User: The target is a tetratricopeptide repeat protein from Cyanophyceae, possibly a single domain of it, and the binder is a 78-residue minibinder. How does the starting design sit?

Target: MHCLAIIYANQGDVEKAIAFYQQSLELKEKIGDVQGKTATFAMLGQLLAAQGDFDQALNYLQQSLKILQHLRSPDAEIVKEIIAEVEQMDGDRKFARGI

Starting design: MSPENREFLKRQIRFMLRFGVDAEAELQFVSLFASLSPRIRRYYERLAEVKREEGFSPPARAKARRILEAILRDLERQ

Predicted complex (target, then binder):
Amino acid sequence: MHCLAIIYANQGDVEKAIAFYQQSLELKEKIGDVQGKTATFAMLGQLLAAQGDFDQALNYLQQSLKILQHLRSPDAEIVKEIIAEVEQMDGDRKFARGI
Amino acid sequence: MSPENREFLKRQIRFMLRFGVDAEAELQFVSLFASLSPRIRRYYERLAEVKREEGFSPPARAKARRILEAILRDLERQ
Repeated sequence: MHCLAIIYANQGDVEKAIAFYQQSLELKEKIGDVQGKTATFAMLGQLLAAQGDFDQALNYLQQSLKILQHLRSPDAEIVKEIIAEVEQMDGDRKFARGI
Repeated sequence: MSPENREFLKRQIRFMLRFGVDAEAELQFVSLFASLSPRIRRYYERLAEVKREEGFSPPARAKARRILEAILRDLERQ
């Protein structure tokens, strides 16, 4: 958690990566790659969280989790851990504002 | 490359290997670090070639997995 926001030294590169993952998501929907789509949602969620967009990050991560739970995939536990990390980051931000 | 970027890259590679490998997504992710390390840039170029030649084929995903594993081994080596 503590290093996630520091990892990207160049925000322009992160924005380009997000755009590429959005293109990847569109392709995976077209070709029916369900497993690839869930992974793409999870990666997008993590990149958006690193930029501080916790609302959009959680939206993508929840979509990944919903698919994995419907498929009864054990990978759902990994995504739950990521969601918990993002929720902690969001809570830390809100706590810092209140202090 | 900073220790923080090294640890983040290792974590995300482990995540990608666990969820299954998608040559396009891995190419995009590795590109974030190519300017920070000549070794990572060489791996990025290998991934780019796999995607260009083979797309989303099962052999391409297998090659991408092997490249990601090599990156992880290099990052874990001190």

Reply: All structures and binding outcomes here come from computational predictions, with nothing measured. The binder docks through its first two helices and the loop between them. In helix 1, F8 rests on target I7, F15 lies against target A42, M43 and I78, and R11 forms a salt bridge with target E85. In the loop, F19 touches target L68 and D75, while D22 pairs with target K28. In helix 2, F29 meets target M43, and L32 covers target D13, V14 and A17.

User: What does F29L/L32Y do to the binder?

Reply: It is predicted to destabilize the complex, so the starting design remains the parent sequence. No reliable docking emerges. Leucine removes the ring beside target M43, and tyrosine may be too bulky near target V14 and A17, but either mutation could be responsible.

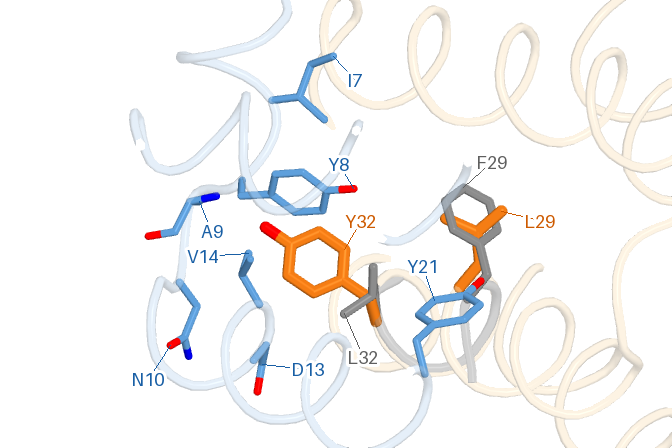
F29L/L32Y is overlaid on the earlier pose near target D13, V14 and Y21, with old side chains gray, new ones orange and target residues blue. Only one of the repeated predictions is pictured each time, with dashes for its possible hydrogen bonds; the text follows the consensus of the predictions, so the two can differ.

User: What about E24D?

Reply: This variant is far more likely to bind, by the model, and becomes the parent sequence. E24 in helix 2 has no consistent partner, whereas the shorter D24 lies against target F20. Helix 1 also gains contacts: N5 hydrogen-bonds to the backbone of target Y8, and F8 reaches target A50. Although A25 stops packing against target Y21, the binder may be seated better overall.

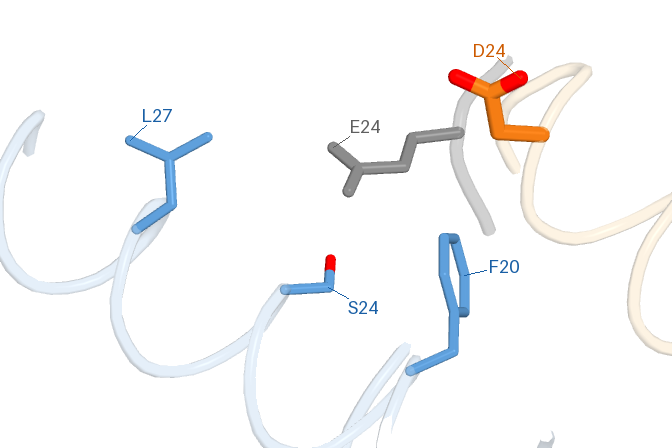
E24D is shown with target F20, S24 and L27.

User: And N5D?

Reply: It is predicted to destabilize the complex severely. The hydrogen bond from N5 to the target Y8 backbone gives way to an uncertain docking. Asparagine can donate a hydrogen bond and charged aspartate cannot, which may explain why so small a change matters.

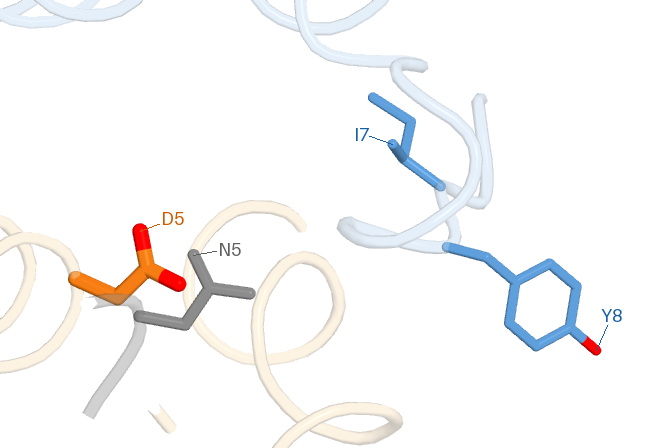
N5D appears beside target I7 and Y8.

User: How does E7T/R11S fare?

Reply: Predicted stability is essentially unchanged, and the parent sequence stays. In helix 1, T7 rests on target C3, where E7 only brushes target H2. S11 gives up the arginine's contacts with target H2 and L4 and its salt bridge to target E85. That bridge seems dispensable here, unless T7 compensates.

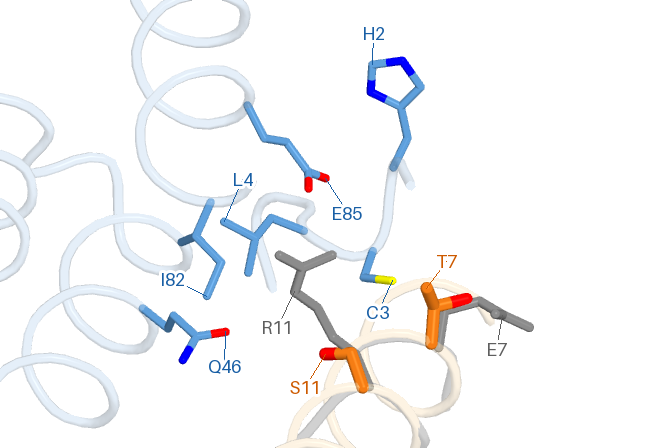
E7T/R11S is drawn with target H2, C3, L4 and E85.

User: What happens with D24E/A25T?

Reply: The variant is about as likely to bind, by the model, and is not kept. The restored E24 still touches target F20. T25 trades alanine's backbone hydrogen bond with target Y21 for a hydrogen bond to target K28 and packing on target M43. These contacts might offset the reversal of E24D.

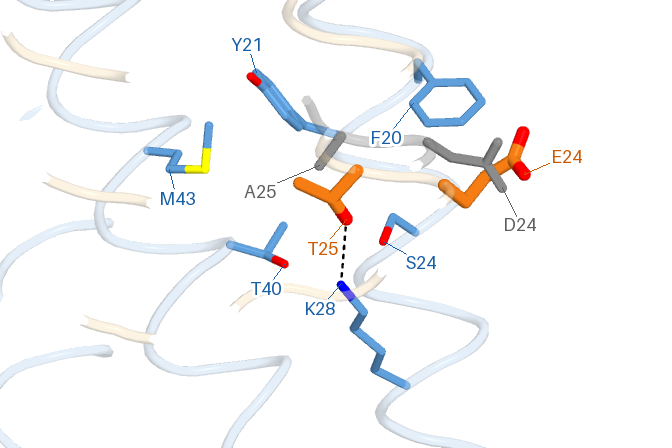
D24E/A25T is shown near target F20, Y21, K28 and M43.

User: And F19W/Q28D?

Reply: A large destabilization of the complex is predicted, with no dependable pose. In the parent sequence, F19 nestles among target A39, L68, D75 and I78, and Q28 in helix 2 lies over target A17 and F20. Tryptophan may crowd the first site, or aspartate may put charge against the nonpolar second one.

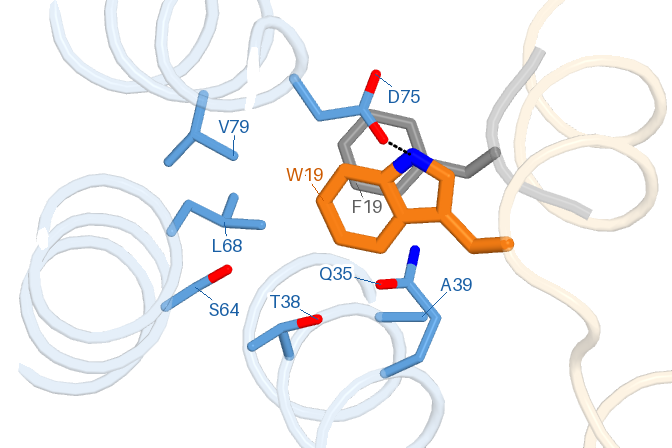
F19W is pictured among target A39, L68, D75 and V79.

User: What does D22S/F33H do?

Reply: By the model, it is much less likely to bind, and its placement is uncertain. Serine cannot reproduce D22's salt bridge with target K28. F33 only grazes target I7, which makes the lost charge a tempting explanation, but histidine could also disturb the binder's own packing.

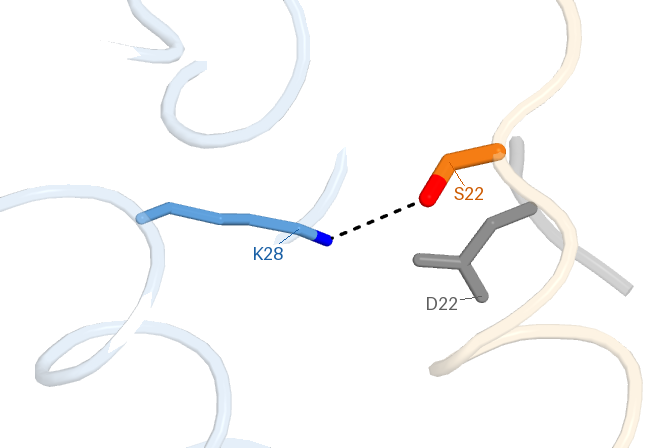
D22S is shown with target K28.

User: How about N5D/Q12L?

Reply: This pair is predicted to destabilize the complex sharply, leaving no trustworthy pose. Q12 in helix 1 ordinarily lies against target Q46. Since N5D has a similar effect alone, the variant says little about leucine at position 12.

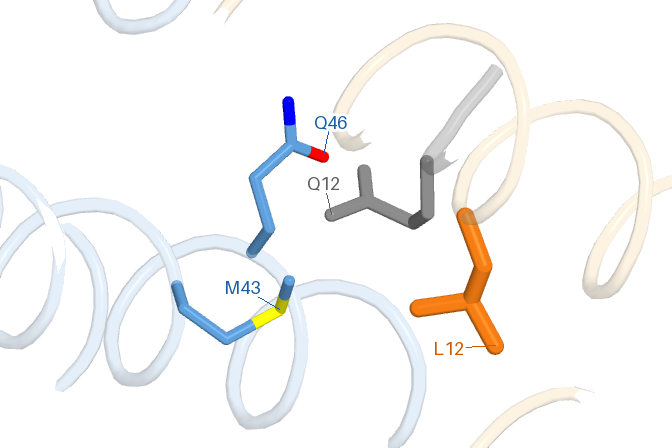
Q12L appears near target M43 and Q46.

User: What comes of F19M/L32I?

Reply: It is predicted to stabilize the complex and becomes the parent sequence. M19 keeps only target D75 from the phenylalanine's partners. I32 leaves target D13 and V14, holds on to target A17 and reaches target L47. Farther along, binder S35 hydrogen-bonds to target D13 and binder L36 meets target A9. Branched isoleucine may settle helix 2 more snugly, though neither mutation is tested alone.

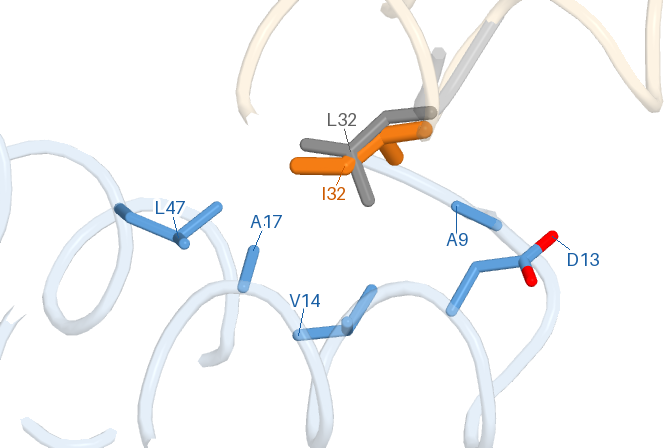
L32I is drawn with target D13, V14, A17 and L47.

User: And E7Q/F29N?

Reply: The variant is far less likely to bind, by the model, and has no convincing docking. In the parent sequence, E7 hydrogen-bonds to target H2 and F29 covers target M43. Small, polar asparagine is probably a poor partner for methionine, although E7Q may contribute.

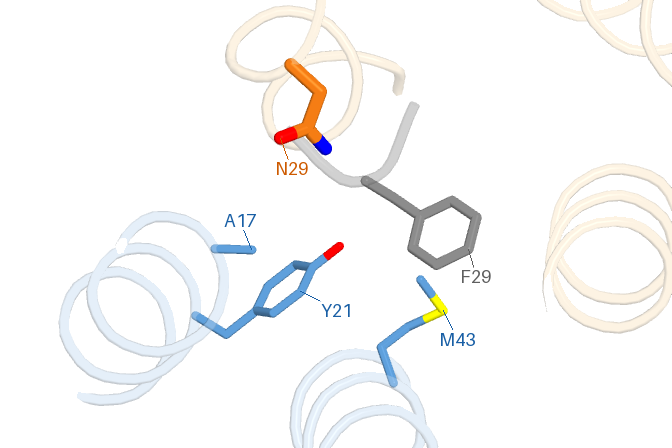
F29N is overlaid on the earlier pose near target A17, Y21 and M43.

User: What is the effect of R11V/M16K?

Reply: The complex is predicted to be strongly destabilized. V11 touches only target M1, abandoning the arginine's links to target H2, L4, Q46 and E85. K16 in helix 1 still lies on target M43, but brings a charge where methionine has none. Helix 2 loses contacts with target D13, A17 and Y21. Because E7T/R11S is tolerated, lysine is a plausible culprit, though valine also suits helices poorly.

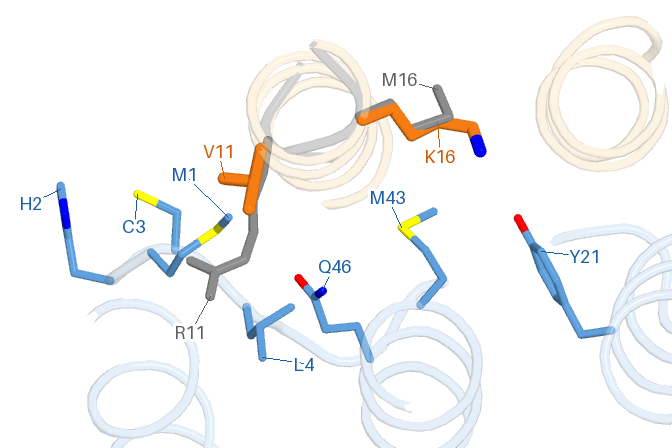
R11V/M16K is shown with target M1, L4, M43 and Q46.

User: What about F8L?

Reply: It is much less likely to bind, by the model. F8 spans target L4, I7, Q46, L47 and A50, while leucine retains only I7 and A50. Binder R11 also loses its hydrogen bond to the target H2 backbone. This mostly hydrophobic patch appears to need the breadth of the ring.

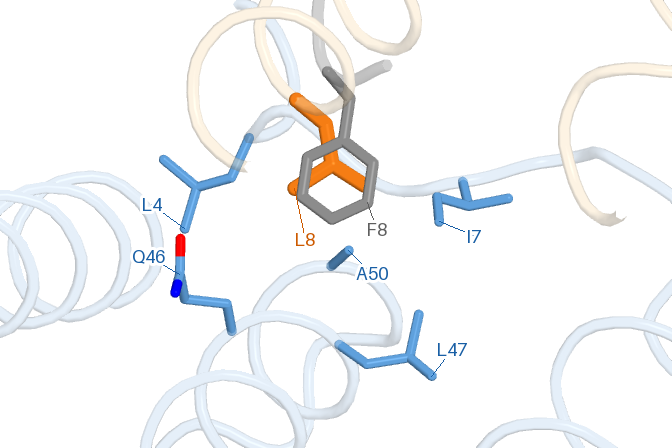
F8L sits among target L4, I7, Q46, L47 and A50.

User: How does N5M/M19Y turn out?

Reply: It is predicted to destabilize the complex greatly. M5 swaps the hydrogen bond to target Y8 for contact with target I6. Y19 packs against target T38, L68 and D75 and hydrogen-bonds to target G36, S73 and D75. However, the binder shifts, and F8 leaves target L4, L47 and A50. The loop's gains may come at the expense of helix 1.

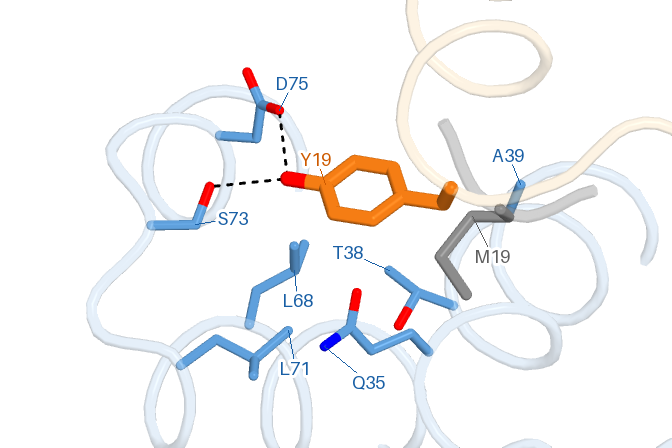
M19Y is shown near target T38, L68, S73 and D75, with the old binder overlaid on the new pose.

User: And E7I/F29H?

Reply: By the model, this variant is less likely to bind. I7 loses the hydrogen bond to target H2. H29 stays on target M43 and adds a hydrogen bond to target Y21, while binder Q28 leaves target A17. A polar ring may suit this spot less well than phenylalanine, but E7I could also be the cause.

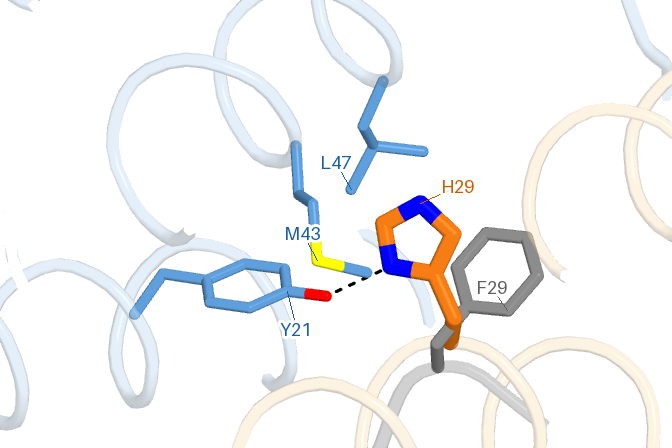
F29H is pictured with target Y21, M43 and L47.

User: What does Q12N do?

Reply: It leaves predicted stability about where it is, so the parent sequence stands. Q12 rests against target Q46, whereas the shorter N12 hydrogen-bonds to it and touches target M43. Either amide seems to fit.

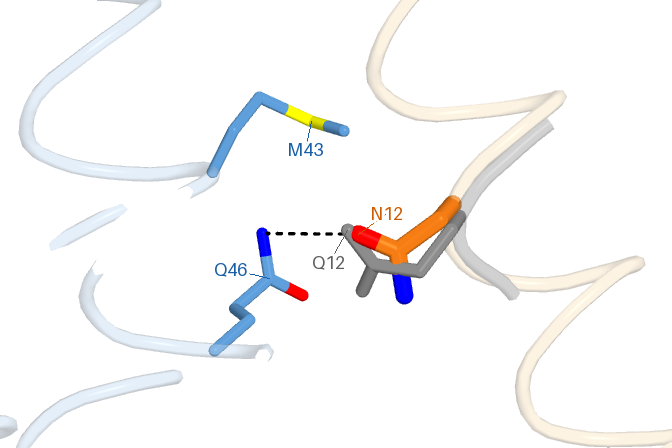
Q12N appears beside target M43 and Q46.

User: What about E4R/N5I?

Reply: The prediction is a heavy destabilization of the complex. Position 4 hardly touches the target either way. I5 rests on target I7 and loses the hydrogen bond to target Y8, while binder S35 and L36 lose their contacts too. This fits a need for asparagine at position 5, though the charge reversal may also matter.

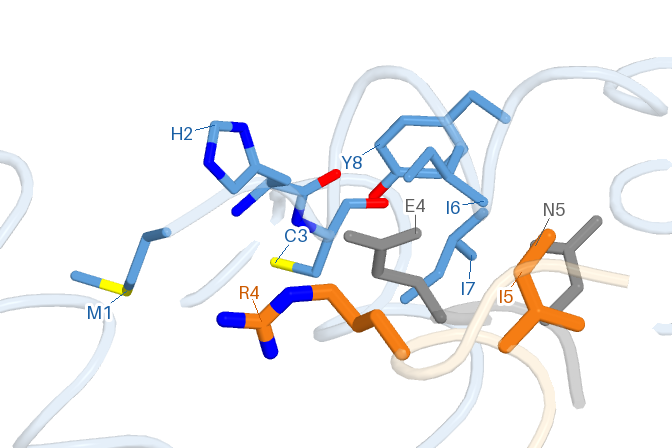
E4R/N5I is drawn near target I6, I7 and Y8.

User: And G20P/A25D?

Reply: It is predicted to stabilize the complex and becomes the parent sequence. D25 keeps the backbone hydrogen bond with target Y21, adds hydrogen bonds to target S24 and T40, and forms a salt bridge with target K28. Position 20 has little contact before or after, though proline may stiffen the loop. Binder R18 also switches its salt bridge from target D75 to E81. The aspartate's polar network is an appealing explanation, but its share cannot be separated from proline's.

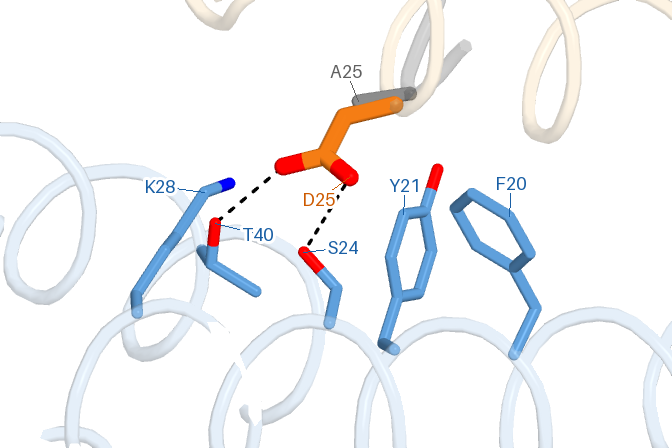
A25D is shown with target Y21, S24, K28 and T40.

User: Which design is best overall, and what does this target want?

Reply: The best carries F19M/G20P/E24D/A25D/L32I. It has a confidently predicted interface and is far more likely to bind than the starting design, by the model.

Final design: MSPENREFLKRQIRFMLRMPVDADDELQFVSIFASLSPRIRRYYERLAEVKREEGFSPPARAKARRILEAILRDLERQ

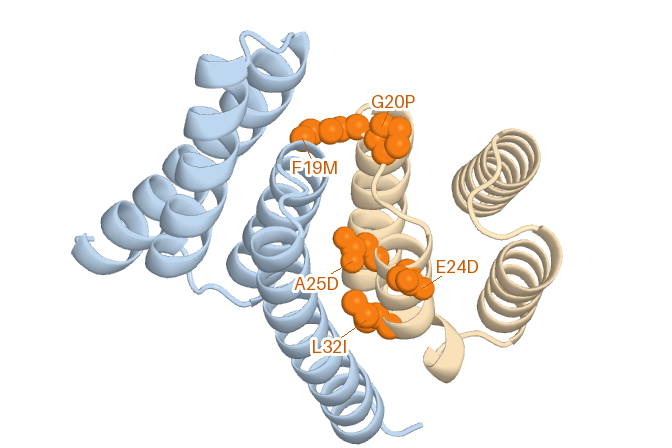
The whole final complex shows the target in pale blue and the binder in pale orange, with side chains that differ from the start as orange spheres.

The predictions favor a hydrophobic center, with binder F8 on target L47 and A50, and binder F15, M16 and F29 around target M43. F8 has the most direct support, since even leucine falls well short. Binder M19 near target L68 and I32 against target A17 and L47 are favored as a pair.

Around that center, the predictions favor short acidic side chains: binder D22 and D25 facing target K28, and D24 beside target F20. Position 12 accepts either amide next to target Q46. R11 and R18 pair with target E85 and E81, although R11 appears replaceable in at least one combination. Asparagine is worth keeping at position 5, even though its hydrogen bond is not among the final design's contacts.

The clearest changes to avoid are F8L and N5D. Replacing F29, removing the charge at 22, adding charge at 16 or 28, and placing larger aromatics at 19 or 32 also look unfavorable, but those predictions come only from paired mutations.